# Recognition of an EF-hand domain-containing protein by a minibinder

The target, an EF-hand domain-containing protein or possibly one domain of it, presents a chemically mixed site. A strand and an adjoining loop expose backbone groups, while acidic, basic and aromatic side chains lie close by. A binder must cover the nonpolar surface and also compensate the polar groups for the water they lose.

Target sequence: MLERVVQTCAAFPSQWDAWTTEGAYLFLHYRHGEGCVERHPGPDVDTPDSWNQGLSEVLTQWDDGTGHGVISLEAFLAAAGLALAPGASVS

Starting minibinder, 92 residues: MFEIERLIKKLLNTNSVDEAIEITKEIVKIKKENGIGSLLQFFEVLEKMLIAVKNGDKEKAEELHQYLMKRFGENETAYDVLKSVKKFIEAV

Modelled complex:
Amino acid sequence: MLERVVQTCAAFPSQWDAWTTEGAYLFLHYRHGEGCVERHPGPDVDTPDSWNQGLSEVLTQWDDGTGHGVISLEAFLAAAGLALAPGASVS
Amino acid sequence: MFEIERLIKKLLNTNSVDEAIEITKEIVKIKKENGIGSLLQFFEVLEKMLIAVKNGDKEKAEELHQYLMKRFGENETAYDVLKSVKKFIEAV
């Protein structure tokens, strides 16, 4: 379950930073009808080291066949099989 | 928002690191003032990268440039900005 979600890019692609109730960081992105959820290891996941080392792991990935670069958070989470925790922060 | 779009076009065309920093700061300010989260983090980190360029810290500027490309480079606007400002890093 997600406790915090922050939109980092609205469209082309749609992107979010998300944090689970266990403190894991997920990178959510949707481009050309393809959605992807990646987990970044380590405590400082929003740093150059985390991203530049290429250590992320794809947890789930799908293609809805549309070719779109915009999706709502609700539709993204439903397709990814993720849910907001009660009282989650969404911004 | 026509103002942010105008500032991005100006950023793409500048040859001055000092001007690029000031434009980037203004984009961040406008996004914060209007609650616009899309690409806010991109421009916040871009400002840090440009300051590293101004300080002569090429290694830090290259590190941040790569980070921004990996995190935001699928967005066409972010990609175009990153491609344009690479000249400042190369000049360090």
């Amino acid at each position: 379950m997600l406790e915090r979600v922050v939109q980092t890019c609205a469209a082309f692609p749609s992107q979010w930073d998300a944090w689970t109730t266990e403190g894991a960081y997920l990178f959510l992105h949707y481009r050309h009808g393809e959605g992807c959820v990646e987990r970044h290891p380590g405590p400082d996941v929003d740093t150059p080291d985390s991203w530049n080392q290429g250590l992320s792991e794809v947890l789930t990935q799908w293609d809805d066949g549309t070719g779109h670069g915009v999706i709502s958070l609700e539709a993204f989470l439903a397709a990814a099989g993720l849910a907001l925790a009660p009282g989650a922060s969404v911004s | 928002m026509f103002e942010i779009e105008r500032l991005i076009k100006k950023l793409l065309n500048t040859n001055s690191v000092d001007e690029a920093i000031e434009i980037t700061k203004e984009i961040v300010k406008i996004k914060k003032e209007n609650g616009i989260g899309s690409l806010l983090q991109f421009f916040e980190v871009l400002e840090k990268m440009l300051i590293a360029v101004k300080n002569g810290d090429k290694e830090k500027a290259e590190e941040l440039h790569q980070y921004l490309m990996k995190r935001f480079g699928e967005n066409e606007t972010a990609y175009d900005v990153l491609k344009s400002v690479k000249k400042f890093i190369e000049a360090v």

All structures described here, and all changes in binding, are computational estimates rather than measurements. Each step makes one or two replacements in the template, meaning the best binder so far, and is judged against it.

## Step 1. Q66L and R71K

The predicted affinity conferred by Q66L and R71K exceeds that of the starting template. Both sit in binder helix 4, where Leu66 rests against target Asn52 as glutamine did. Lys71 keeps arginine's contacts with target Gln15, Asp17 and Trp51, and adds a salt bridge to Asp46 and packing against Phe27. Binder Gln41 also gains a hydrogen bond to target Asp46. Pairing one cation with both carboxylates plausibly helps, although this step does not separate the replacements. Both are carried forward.

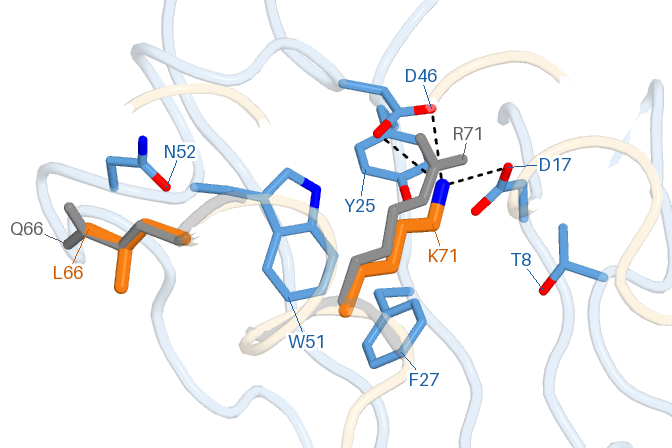
R71K and Q66L near target Asp17, Phe27, Asp46, Trp51 and Asn52, with old side chains gray, new ones orange and target residues blue. Dashes in these pictures mark polar contacts in a single prediction; the description keeps to bonds found in a majority of the models.

## Step 2. G37T

For G37T, the model reports improved binding. Gly37, in a binder loop, only grazes target Gln7 and Thr8, whereas threonine hydrogen-bonds to the backbone of Gln7. Its hydroxyl probably helps fasten the loop to the target strand. Thr37 joins the template.

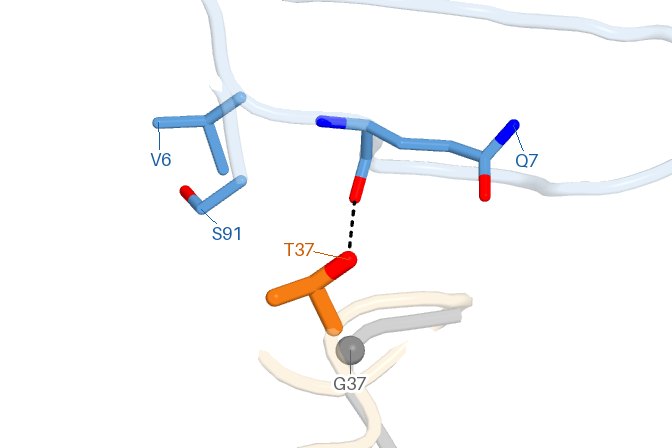
G37T beside target Val6, Gln7 and Ser91.

## Step 3. Q41S and L66Q

Computed binding of the variant with Q41S and L66Q shows approximate parity with the template. In binder helix 3, Ser41 gives up glutamine's hydrogen bond to target Asp46, and binder Leu39 loses contact with target Cys9. Gln66 meets target Asn52 as leucine does. Unless opposing effects cancel, neither position seems decisive. The template stands.

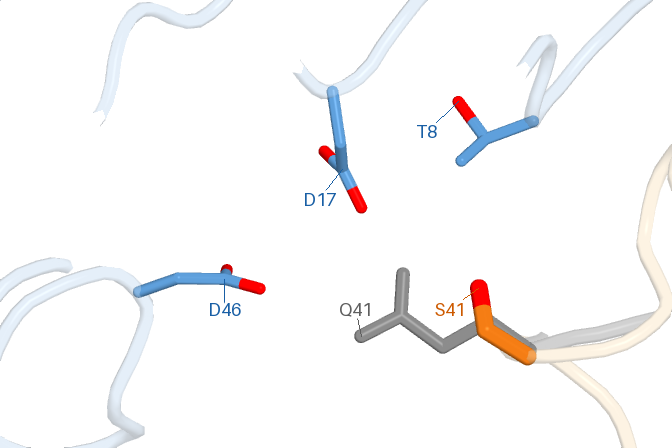
Q41S with target Thr8, Asp17 and Asp46.

## Step 4. T37H and N75F

When T37H and N75F enter the template, predicted binding is greatly weakened. These loop positions had hydrogen-bonded to the target backbone, Thr37 at Gln7 and Asn75 at Ala11 and Phe12. A phenyl ring cannot make such bonds, but the variant cannot be placed reliably on the target, so the cause remains uncertain. Neither replacement is kept.

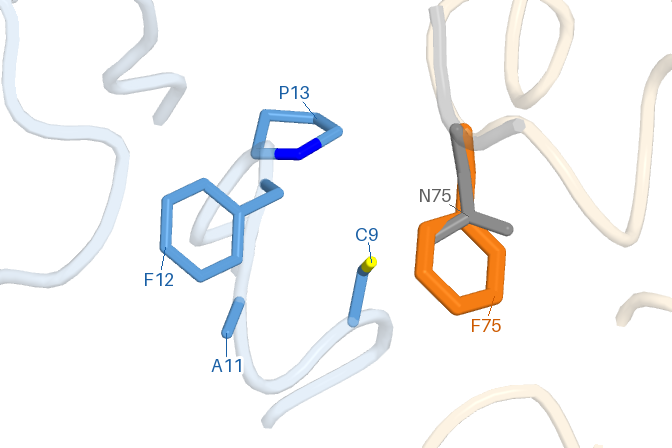
N75F with target Cys9, Ala11, Phe12 and Pro13.

## Step 5. T37D and K70Q

The modelled affinity conferred by T37D and K70Q trails that of the template by a wide margin. Asp37 loses the bond to the backbone of target Gln7, perhaps because a carboxylate cannot donate a hydrogen bond. In helix 4, Gln70 keeps lysine's contact with target Trp51 but trades packing against Asn52 for a hydrogen bond. Both replacements also make the binder more negative, which may suit this partly acidic site poorly. Both are dropped.

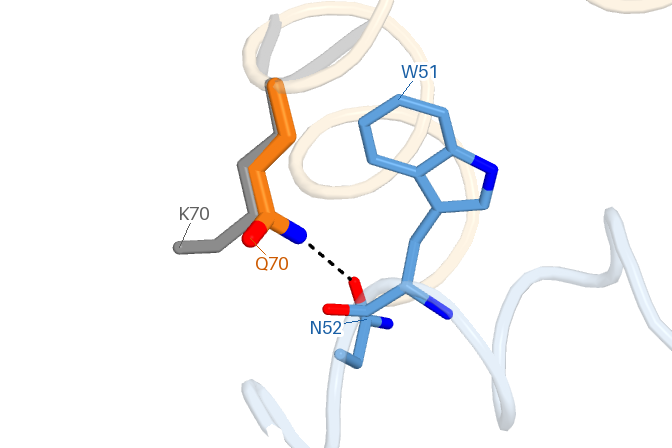
K70Q beside target Trp51 and Asn52.

## Step 6. Y67F and F72Y

For Y67F with F72Y, the model reports improved binding. In helix 4, Phe67 loses tyrosine's hydrogen bond to target Asp46 but still lies against Thr47, Pro48 and Trp51. Tyr72 covers target Thr8 as phenylalanine did, and binder Leu39 loses contact with target Cys9. These contacts do not explain the gain. Both replacements enter the template.

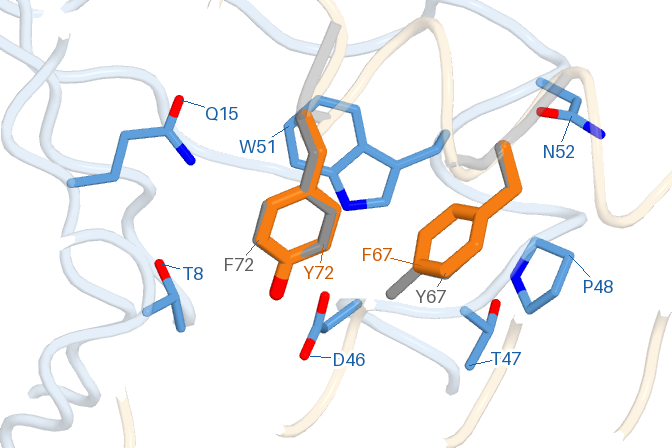
Y67F and F72Y with target Thr8, Asp46, Thr47, Pro48 and Trp51.

## Step 7. T37F

Computed binding of the T37F variant shows a large loss relative to the template. In the current template, Thr37 nestles against target Val6 and Ser91 while bonding to the backbone of Gln7. Phenylalanine retains only the Ser91 contact. This single replacement suggests that nonpolar bulk cannot stand in for a compact, well-placed hydroxyl. Thr37 stays.

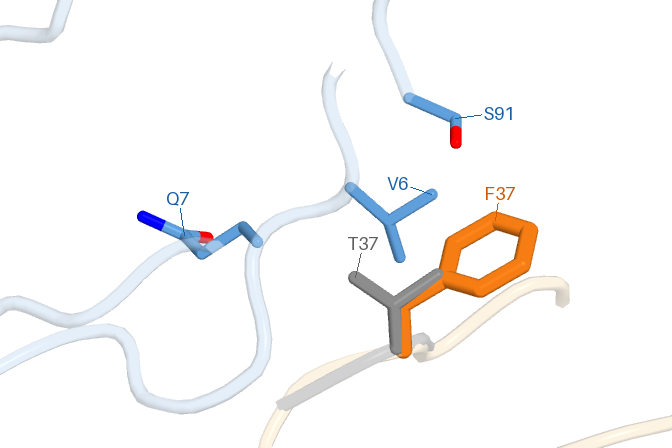
T37F near target Val6, Gln7 and Ser91.

## Step 8. S38L and N75Y

When S38L and N75Y are introduced, predicted binding is weakened. Leu38 spreads along target Gln7 through Ala10 but lacks serine's bond to the Ala10 backbone. Tyr75 touches target Cys9 and Pro13 but forfeits asparagine's bonds to Ala11 and Phe12. In these binder loops, added packing apparently fails to repay the lost hydrogen bonds. The template is unchanged.

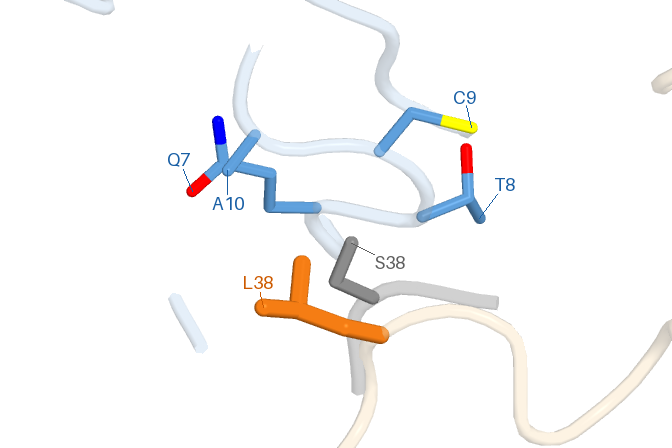
S38L alongside target Gln7, Thr8, Cys9 and Ala10.

## Step 9. T37I and E74D

The expected affinity with T37I and E74D falls below that of the template. Isoleucine is branched like threonine but has no hydroxyl; it keeps contact with target Ser91 and loses Val6 and the Gln7 bond. In the loop after helix 4, Asp74 preserves glutamate's packing against target Pro13 and Arg31 and adds a salt bridge to the latter. That bridge is apparently insufficient compensation, and the pair is set aside.

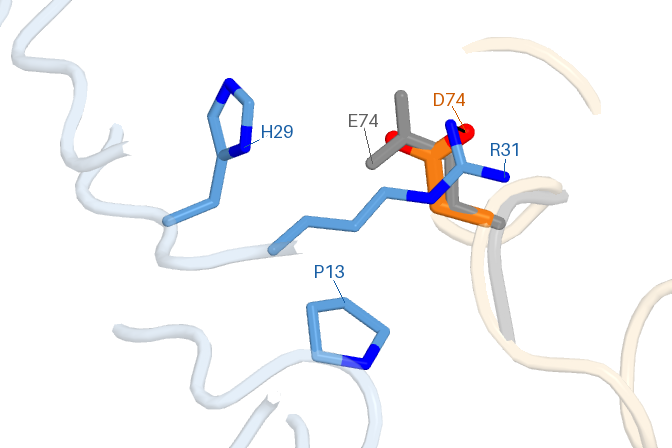
E74D with target Pro13, His29 and Arg31.

## Step 10. T37H and E74T

For T37H with E74T, the model reports impaired binding. His37 still reaches target Val6 and Ser91, and Thr74 still meets target Pro13 and Arg31. However, the bond from position 37 to target Gln7 disappears, as does that from binder Asn75 to target Ala11. Since the packing partners survive, the missing hydrogen bonds are the likelier cause. Neither replacement is adopted.

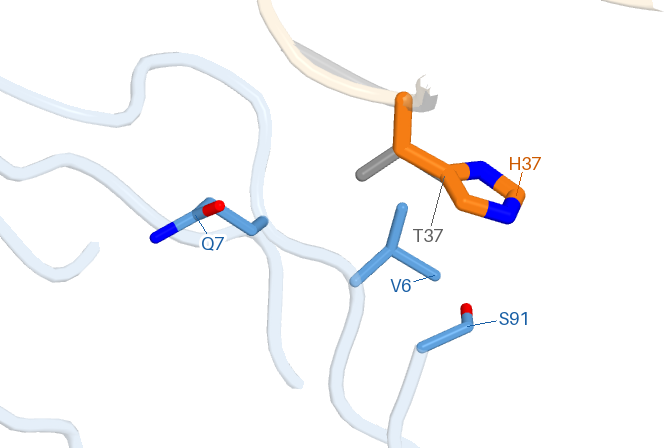
T37H beside target Val6, Gln7 and Ser91.

## Step 11. T37Y and F67N

Computed binding with T37Y and F67N shows a large loss relative to the template. The pair removes both the threonine that bonds to target Gln7 and the ring that covers target Thr47, Pro48 and Trp51. No dependable arrangement of the complex emerges, and either replacement could be responsible. The template stands.

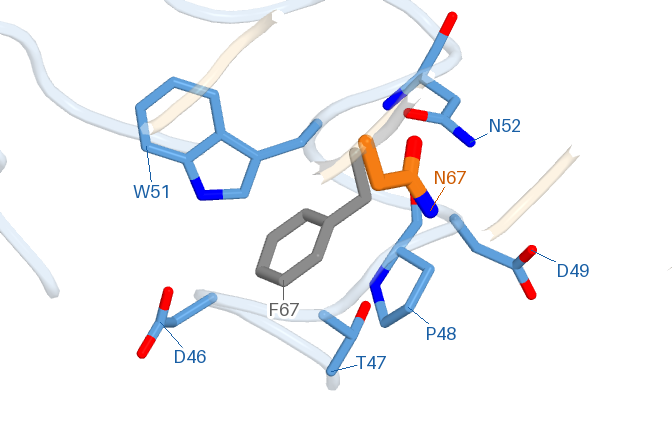
F67N, laid onto the earlier design's pose, with target Thr47, Pro48 and Trp51.

## Step 12. S38G and F67Y

When S38G and F67Y are introduced, predicted binding is weakened. Tyr67 recovers its hydrogen bond to target Asp46, but Gly38 surrenders serine's packing and its bond to the backbone of target Ala10. Binder Leu64 also parts from target Pro48, and binder Asn75 loses its bond to target Ala11. A looser loop may contribute, though the tyrosine could share the blame. Neither is retained.

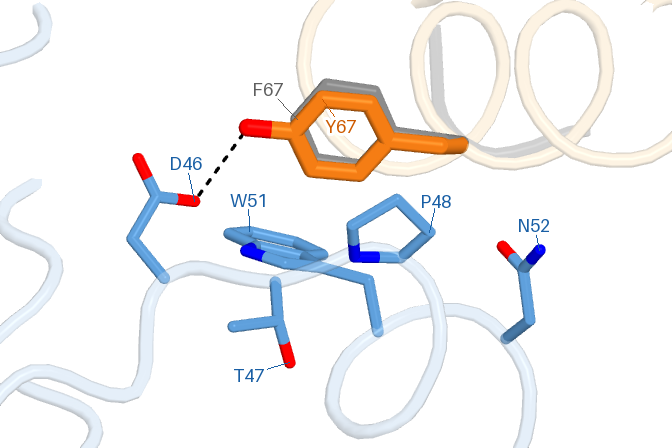
F67Y with target Asp46, Thr47, Pro48 and Trp51.

## Step 13. T37N and Y72M

The modelled affinity conferred by T37N and Y72M lies far below that of the template. The binder shifts on the target, and neither new side chain finds a lasting partner. Position 37 releases target Val6, Gln7 and Ser91, position 72 releases target Thr8, and binder Asn75 loses its bond to target Ala11. Threonine, the aromatic ring or both may help set the binder's orientation, and both stay.

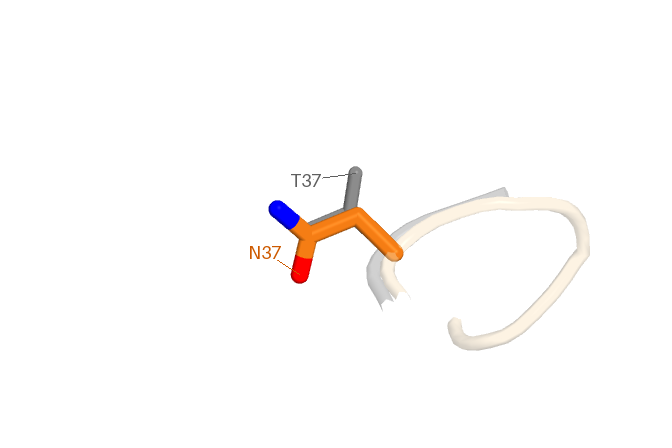
T37N, with the old binder laid onto the new pose and no target residue close enough to draw.

## Step 14. E76F

For E76F, the model reports essentially unaltered binding. Position 76, in binder helix 5, only brushes target Phe12, whether it carries glutamate or phenylalanine. It seems too peripheral for even this marked chemical change to matter. The template keeps Glu76.

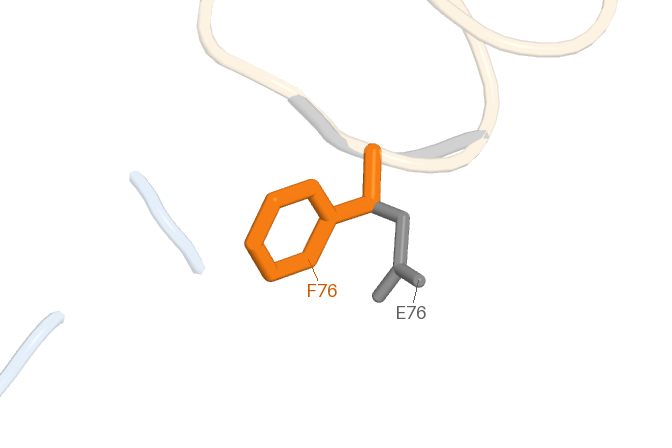
E76F, with no target residue near enough to draw.

## Step 15. K71R

Computed binding of the K71R variant shows a large loss relative to the template. Arginine maintains the contacts with target Gln15, Asp17 and Trp51 but loses the Asp46 salt bridge and the packing against Phe27. This reversal isolates one replacement from step 1 and shows that positive charge alone is insufficient in the model. Lysine's compact ammonium group probably fits between the carboxylates better than a broad guanidinium. Lys71 stays.

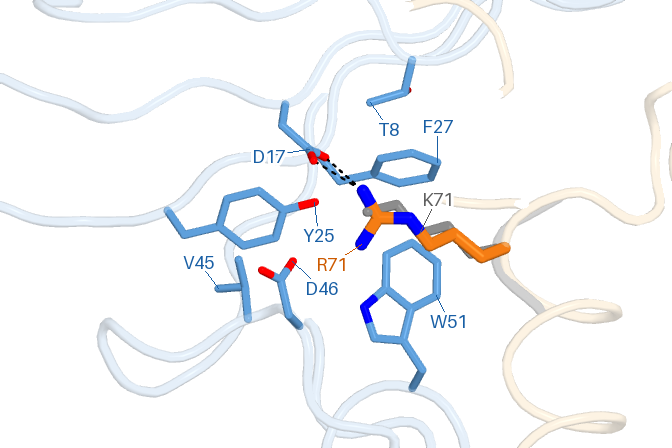
K71R among target Asp17, Phe27, Asp46 and Trp51.

## Step 16. F67P

When F67P is introduced, predicted binding is severely weakened. The variant has no trustworthy placement on the target, so the explanation is an inference. Proline removes the ring that lies against target Thr47, Pro48 and Trp51 and, lacking a backbone amide hydrogen, may also distort helix 4. Phe67 is retained.

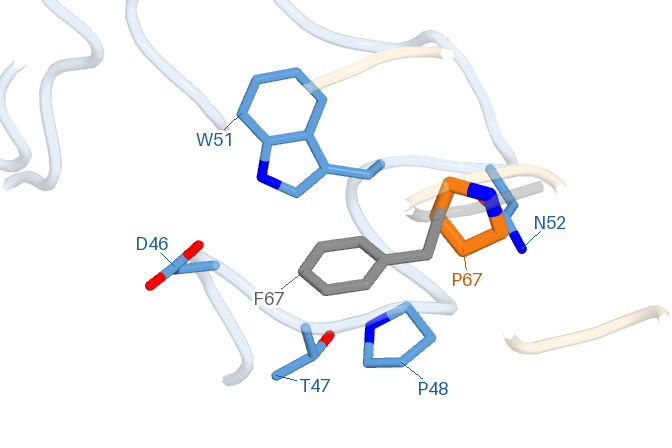
F67P, laid onto the earlier design's pose, near target Thr47, Pro48 and Trp51.

## Step 17. N75D

The predicted affinity conferred by N75D trails that of the template. Aspartate still touches target Cys9 but loses the bonds to the backbone of Ala11 and Phe12. Binder Ser38 also loses its packing against target Cys9 and Ala10, although binder Tyr72 now reaches Cys9. Because aspartate closely matches asparagine in shape, the missing hydrogen-bond donor or the added charge probably explains the loss. Asn75 stays.

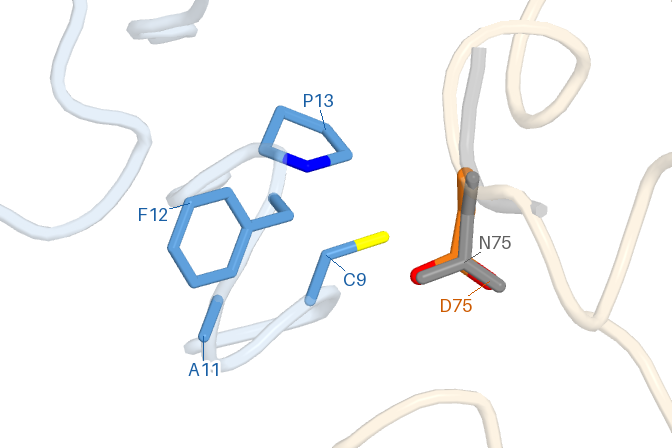
N75D beside target Cys9, Ala11, Phe12 and Pro13.

## Step 18. F67E and E76W

For F67E with E76W, the model reports greatly impaired binding. The complex is too uncertain for new contacts to be read. Position 76 scarcely meets the target and tolerates a ring in step 14, so suspicion falls on Glu67, which would replace aromatic packing with a negative charge near target Asp46. Neither replacement is kept.

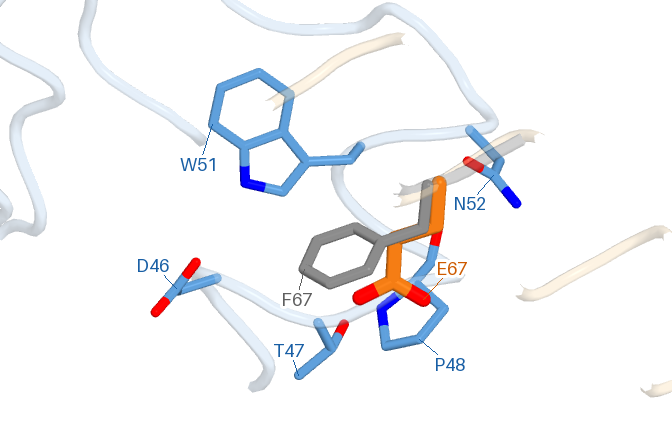
F67E, laid onto the earlier design's pose, with target Asp46, Pro48 and Trp51.

## What the target asks of a binder

The best design is the template formed in step 6. It carries G37T, Q66L, Y67F, R71K and F72Y, and is predicted to bind far better than the starting design.

Final sequence: MFEIERLIKKLLNTNSVDEAIEITKEIVKIKKENGITSLLQFFEVLEKMLIAVKNGDKEKAEELHLFLMKKYGENETAYDVLKSVKKFIEAV

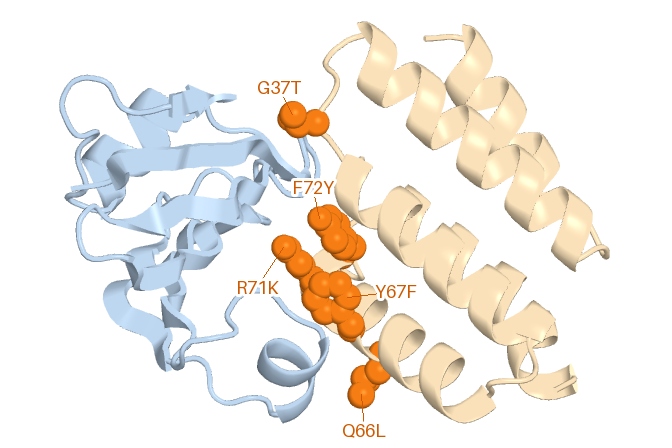
The whole final complex, with the target pale blue, the binder pale orange and side chains that differ from the start as orange spheres.

The predictions favor compact polar side chains where the binder's loops meet the target backbone: Thr37 for target Gln7, Ser38 for target Ala10, and Asn75 for target Ala11 and Phe12. Binder Leu39 adds a backbone-to-backbone hydrogen bond with target Thr8.

On helix 4, they favor Lys71, which bridges target Asp17 and Asp46 while lying against Phe27 and Trp51. They also favor aromatic rings at binder position 67, over target Pro48 and Trp51, and position 72, over target Thr8, with Phe67 and Tyr72 supported as a pair. Binder Lys70 and Glu74 extend the packing, though neither is varied alone, while positions 41, 66 and 76 appear more permissive.

The predictions disfavor arginine at 71, proline at 67, phenylalanine at 37 and aspartate at 75. Paired replacements add a less certain warning against polar, nonaromatic residues at 67 and against exchanging the loops' hydrogen bonds to the target backbone for greater bulk.